The starting design is a 78-residue minibinder that lays three helices against the pyocin activator protein PrtN from Pseudomonadota. All structures and binding effects described here come from computation, not from experiment.

Target sequence: MNTPFLLIAMYDARAVIPIEWVARDFFSHLTAEKLVRKISAGDIALPLVRIEDSARCAKGVALLDLAAYIDRRVEAARKECQQLTGQG

Starting design: NIDFFDEPGSVFRELAKALVKLEKMMRKVVEGNRPFSEEDEREAQETSRKMKELLRQDPEDIERFKAFYDEIMEEDDE

A model of the two together, with the target as the first chain:
């Protein structure tokens, strides 16, 4: 899967993706607020990044970290699938 | 572009180099929490435009591009 390529095209090469977009596009069962809470709790292994230096600035996810997360989840799912179906 | 006759590998290799450079610039933005410079923004938008075009191609073309990208990433990590 060419995840960094897709994300760069999808987000017009933004370095940090707003958390609202990450929720909309990859965690559609969660609101942005719930997504932030799960990340902060360690339930979703994605680093949160502040787009500005103030506590009131928007939160987001580095595009490359999002790509790596997606790749890790896909790879883990493939390995689980292979283990459940056995060696062919 | 009518100015050049490109070999297919040359076009994909140049785009792969631009993408690797873009990824390095993205990491700097995250580390420094700083926006792209005006020139970097132009390069990023051009790379994004070319990536959109690449993703409309046949899967074989995308795989060829990925091979160049992987080769460049290995060289850069060394």

The binder's first helix covers a largely nonpolar surface: L19 and L22 meet the target's F5, I8 and A13, while E23, M26, R27, V29 and V30 extend the interface over A15, A62, L63 and L64. On the second helix, S48, M51, K52 and L55 follow the target from F5 to D12, with K52 forming a salt bridge to D12. The third helix brings F65, K66 and Y69 against the target's F5. Each mutant is built on the best design so far, called the current lead, and compared with it. Mutated positions always belong to the binder.

The first mutant, Y to L at position 69, will presumably bind far more weakly than the starting design. Y69 rests against the target's F5, whereas the leucine mutant cannot be placed on the target with confidence. Leucine is still hydrophobic, so the loss may reflect a need for the reach or flat face of an aromatic ring.

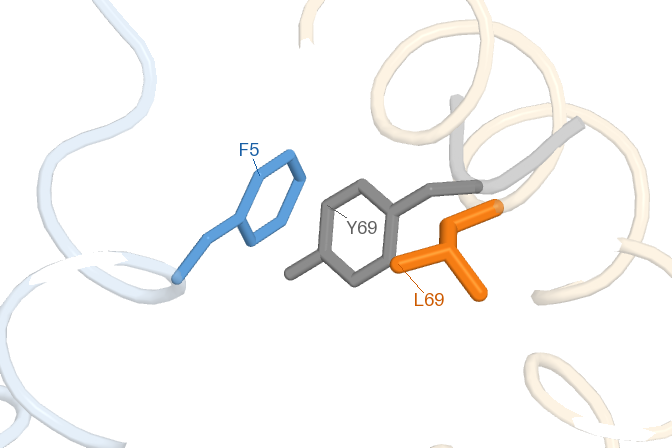
Y to L at position 69 near the target's F5, overlaid on the earlier pose, with the old side chain gray, the new one orange and target residues blue. These views use one predicted model apiece and draw its polar contacts as dashes; the text goes by what most predictions agree on, which may be fewer bonds.

Predicted binding after L to T at position 55 is weaker. Leucine contacts the target's L6, but threonine meets F5 instead, and the binder sits differently. A shorter, partly polar side chain is probably a poorer partner for L6.

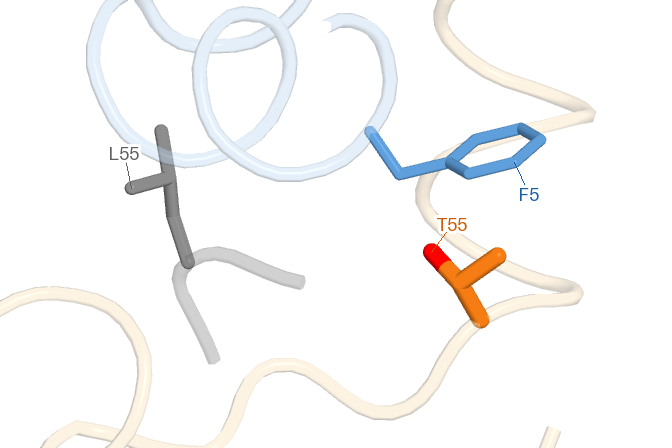
L to T at position 55 near the target's F5, with the old binder overlaid on the new pose.

For K to A at position 66, the computed outcome is a large loss of engagement. Lysine lies along the target's N2 and F5, and with alanine no reliable binding arrangement emerges. The mutation removes both a charge and a long carbon chain, so this mutant alone cannot say which matters.

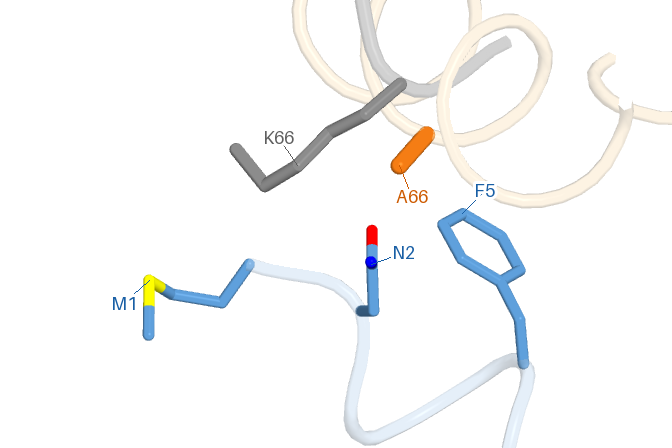
K to A at position 66, with the target's M1, N2 and F5.

With the starting design as the baseline, M to L at position 51 raises predicted affinity. Methionine touches the target's F5, while leucine reaches both F5 and I8. Its branched, less flexible side chain seems to fit this hydrophobic surface more snugly. This mutant becomes the current lead.

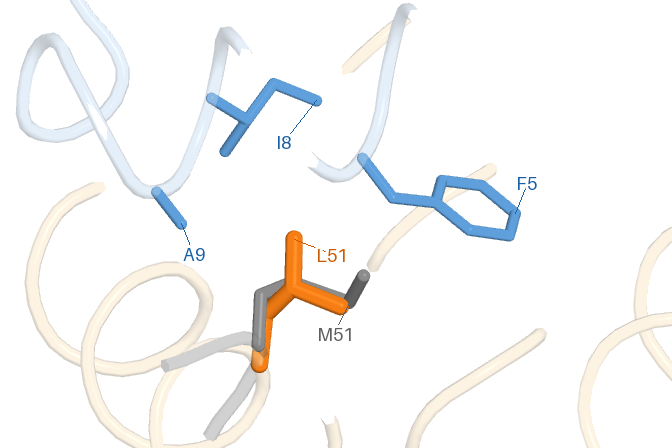
M to L at position 51, with the target's F5, I8 and A9.

L to A at position 55 strongly disfavors binding in the model. The leucine in contact with the target's L6 is cut back to a methyl group, and the binder's placement becomes uncertain. Together with the threonine result, this suggests that the position needs enough nonpolar bulk to reach L6.

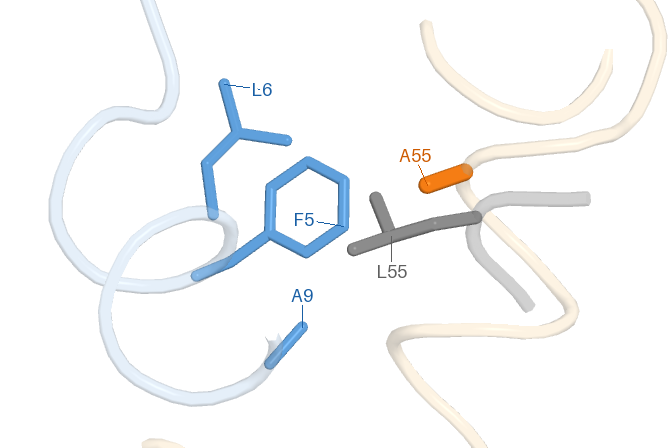
L to A at position 55, with the target's F5, L6 and A9.

The mutant with F to M at position 36 is expected to bind about as well as the current lead. In this binder loop, phenylalanine leans on the target's A15, whereas methionine only grazes A13. The ring's contact with A15 appears dispensable, but with no gain the lead keeps F36.

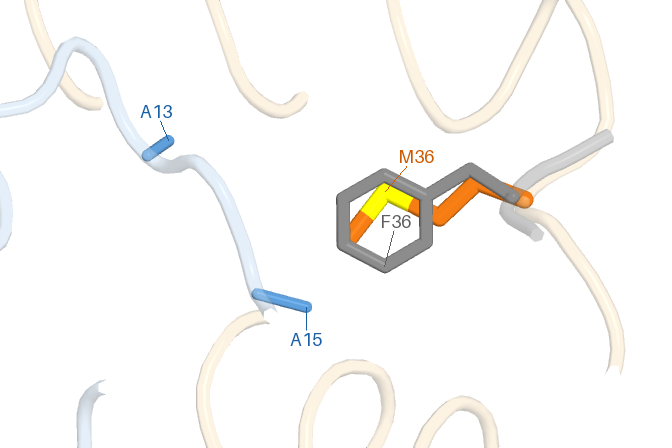
F to M at position 36, with the target's A13 and A15.

Modelled binding after S to A at position 48, together with L to A at position 55, is much weaker. In the lead, S48 hydrogen bonds to the target's I8 backbone and touches D12, while L55 meets L6. The double mutant has no dependable docked structure. Since the mutation at 55 is already damaging alone, this says little about position 48.

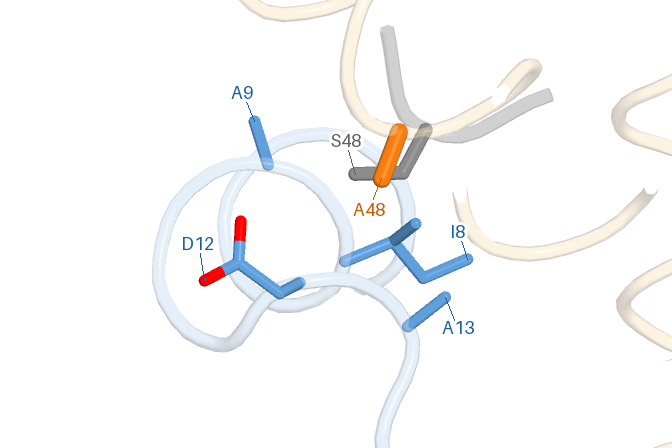
S to A at position 48, with the target's I8, A9, D12 and A13.

The predicted result of L to K at position 55 is a severe loss of binding. Lysine has ample length to replace leucine beside the target's L6, yet the model finds no convincing complex. Length is apparently not enough, and a charged, unbranched side chain probably suits this nonpolar spot badly.

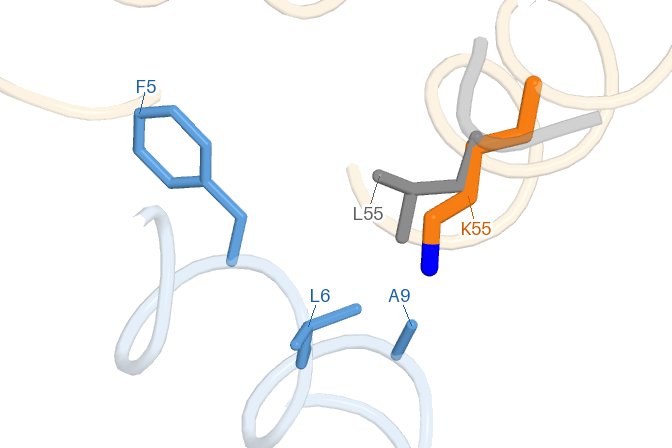
L to K at position 55, overlaid on the earlier pose, with the target's F5, L6 and A9.

Relative to the current lead, E to F at position 23 combined with S to A at position 48 sharply lowers computed affinity. E23 lies against the target's L64 and S48 bonds to the I8 backbone, but the mutant's contacts cannot be established. A rigid ring might crowd L64, though this pair alone does not separate the two effects.

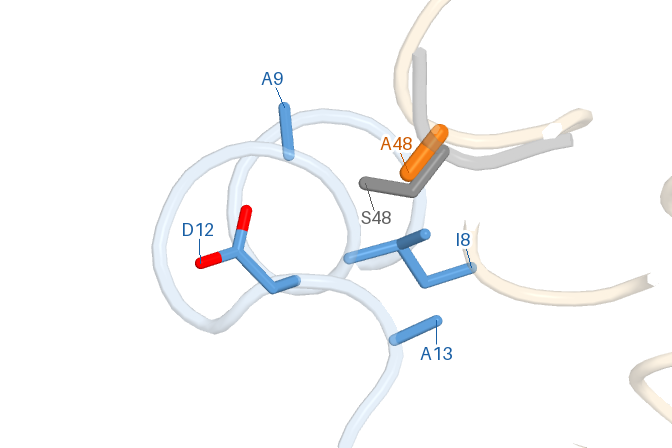
S to A at position 48, overlaid on the earlier pose, with the target's I8, A9, D12 and A13.

R to D at position 27 has a roughly neutral influence on predicted binding. Arginine rests on the target's L64, which the shorter aspartate only brushes, and elsewhere the binder's K66 loses touch with the target's N2. Tolerance of both shortening and charge reversal suggests that position 27 contributes little. The lead is unchanged.

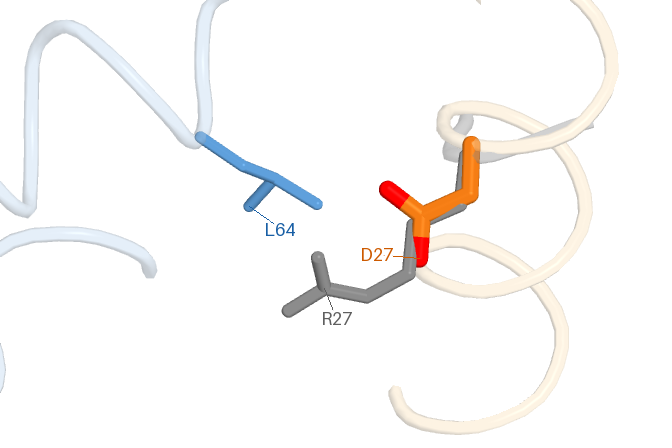
R to D at position 27, with the target's L64.

The mutant carrying L to F at position 22 will presumably bind much less well than the current lead. Leucine fits against the target's I8 and A13, and with phenylalanine the complex is no longer well defined. The space probably cannot accommodate a larger, rigid ring.

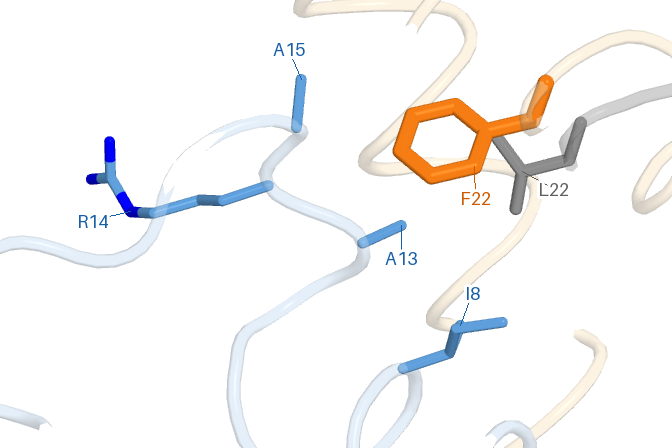
L to F at position 22, with the target's I8, A13, R14 and A15.

After L to T at position 19 and F to Y at position 36, predicted binding is stronger. Threonine keeps leucine's contact with the target's F5. At 36, the phenylalanine contact with A15 gives way to a hydrogen bond from tyrosine to the target's A13 backbone. That bond is a plausible source of the gain, but neither mutation is tested alone. Both are carried into the new lead.

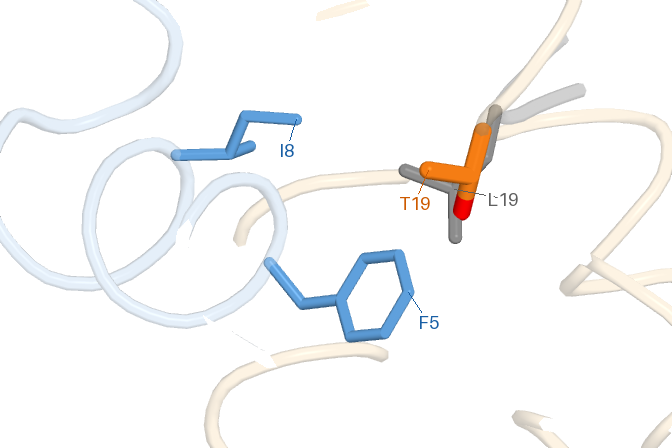
L to T at position 19, with the target's F5 and I8.

For engagement of the target, A to Q at position 44 is computed to be a major loss. Alanine makes only glancing contact with the target's A13, and the glutamine mutant has no trustworthy placement. So light a contact does not explain the result, although a longer side chain may simply lack room.

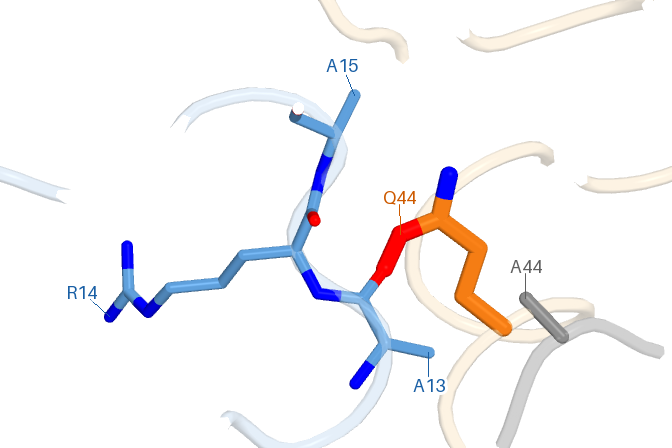
A to Q at position 44, with the target's A13, R14 and A15.

Against the current lead, K to E at position 66 keeps predicted affinity near baseline. Lysine here touches and hydrogen bonds to the target's N2, whereas glutamate skims M1, N2 and F5. Given the alanine result on the starting design, side-chain length or polarity may matter more than a positive charge. The lead retains K66.

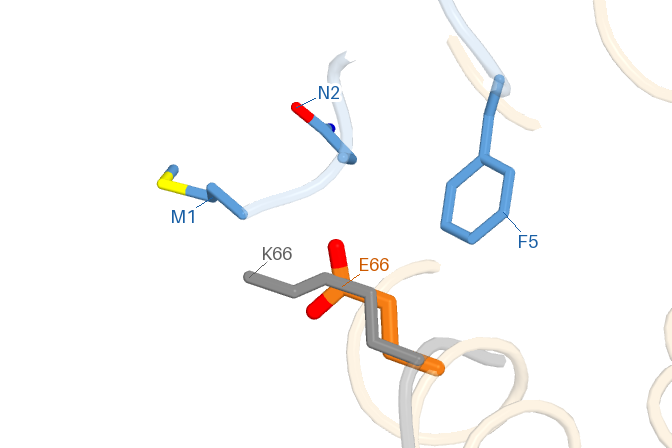
K to E at position 66, with the target's M1, N2 and F5.

Together, V to F at position 30 and L to W at position 55 heavily disfavor modelled binding. Valine meets the target's A62 and leucine its L6, but with both enlarged the binder finds no clear seat. Crowding is plausible at either site, and the loss cannot be assigned to one.

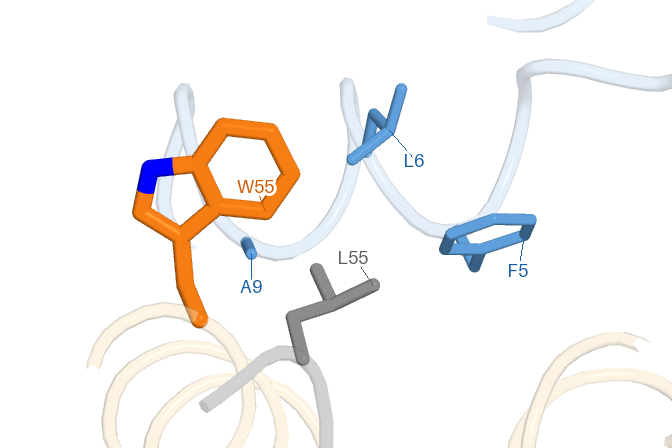
L to W at position 55, with the target's F5, L6 and A9.

The mutant with M to F at position 26 and Y to Q at position 69 is expected to bind far more weakly than the current lead. M26 spans the target's A13, A15, L63 and L64, and Y69 adjoins F5, while the mutant's arrangement is unresolved. Losing the ring at 69 echoes the earlier leucine mutant, but stiffening the adaptable methionine could also contribute.

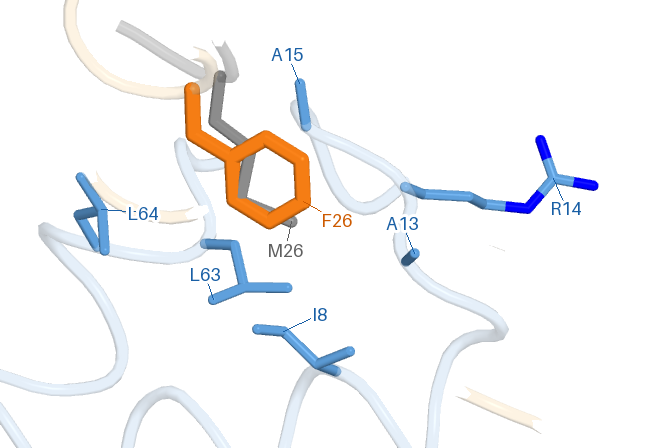
M to F at position 26, with the target's I8, A13, R14, A15, L63 and L64.

Computed binding after L to Y at position 51 is much weaker. Leucine sits against the target's F5 and I8, whereas tyrosine yields no credible complex. A site that accepts methionine and prefers leucine is probably too tight for a ring, or too nonpolar for its hydroxyl.

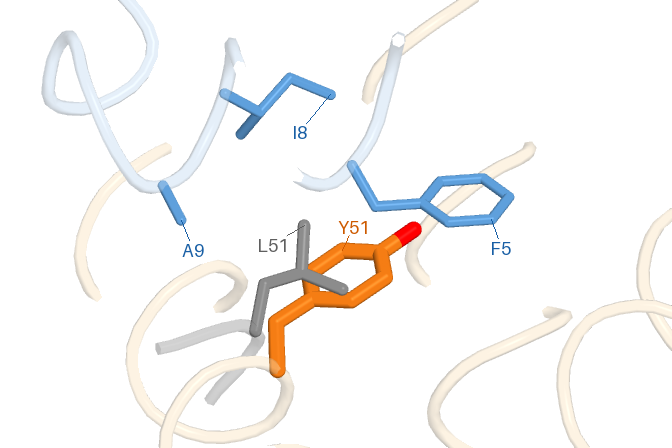
L to Y at position 51, overlaid on the earlier pose, with the target's F5, I8 and A9.

The predicted outcome of S to A at position 48, on its own, is an improvement. Alanine gives up serine's hydrogen bond to the target's I8 backbone, but nestles against I8 and still touches D12. A small nonpolar group that favors helix formation may be worth more here than the bond. This suggests that the earlier double mutants containing A48 suffer from their other mutations, although they derive from an older lead. This mutant becomes the current lead.

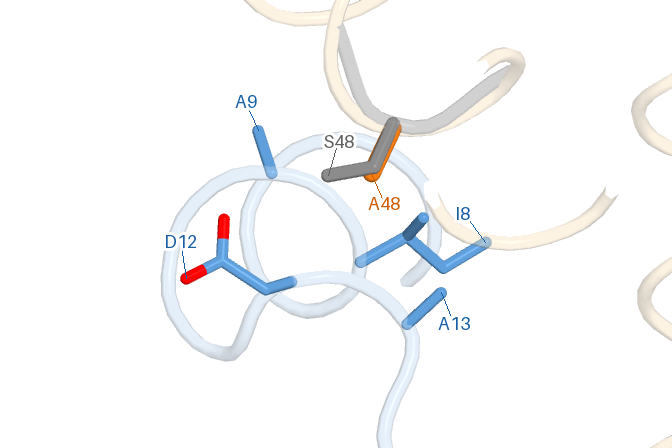
S to A at position 48, with the target's I8, A9, D12 and A13.

With this lead as the baseline, L to A at position 55 greatly lowers predicted affinity. Where leucine meets the target's L6, alanine holds no lasting contact, and the binder's R27 also parts from the target's L64. The gains elsewhere do not appear to relieve the need for leucine.

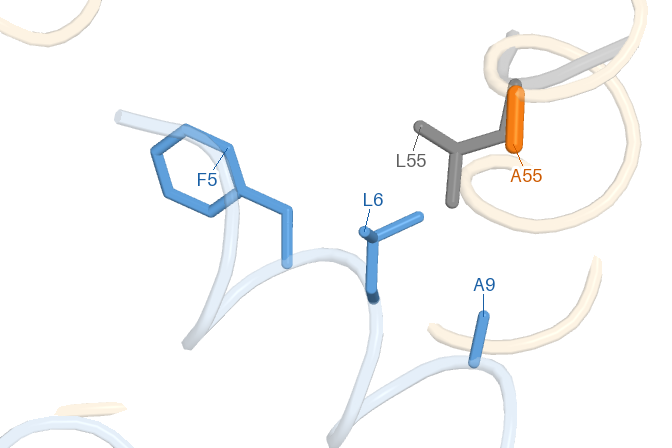
L to A at position 55, with the target's F5, L6 and A9.

The best design overall therefore carries four mutations: L to T at position 19, F to Y at 36, S to A at 48 and M to L at 51. It is predicted to bind far better than the starting design, with a confidently modelled interface.

Final design: NIDFFDEPGSVFRELAKATVKLEKMMRKVVEGNRPYSEEDEREAQETARKLKELLRQDPEDIERFKAFYDEIMEEDDE

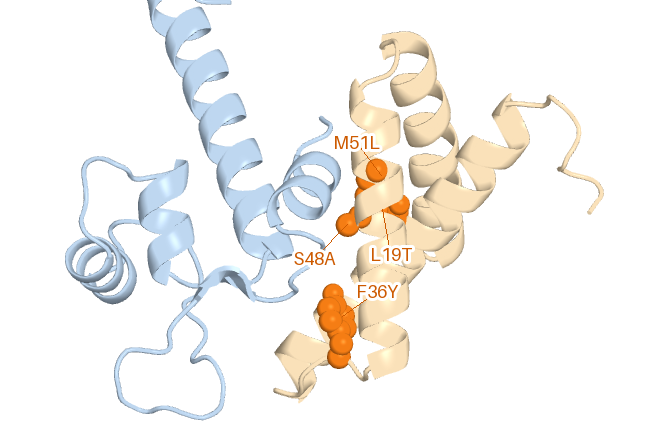
The whole final complex, with the target pale blue, the binder pale orange and the side chains that differ from the start as orange spheres.

For PrtN, the predictions favor closely fitted nonpolar side chains around the target's F5, L6 and I8. On the binder, that means leucine at 22, 51 and 55, alanine at 48, and an aromatic residue at 69. Position 66 accepts lysine or glutamate, and 27 also tolerates either charge. Tyrosine at 36, bonded to the target's A13 backbone, is favored in combination with threonine at 19. The binder's M26 and V30 cover the target's surface around A62 to L64, F65 adjoins F5, and K52 pairs with D12, though none of these is tested individually.

The predictions argue against shortening or charging position 55, trimming 66 to alanine, removing the ring at 69, or placing glutamine at 44. They also disfavor aromatic rings at 22 and 51 and, less conclusively, at 23, 26, 30 and 55, where rings appear only in double mutants. Across this interface, the models reward a close match in shape more than added bulk.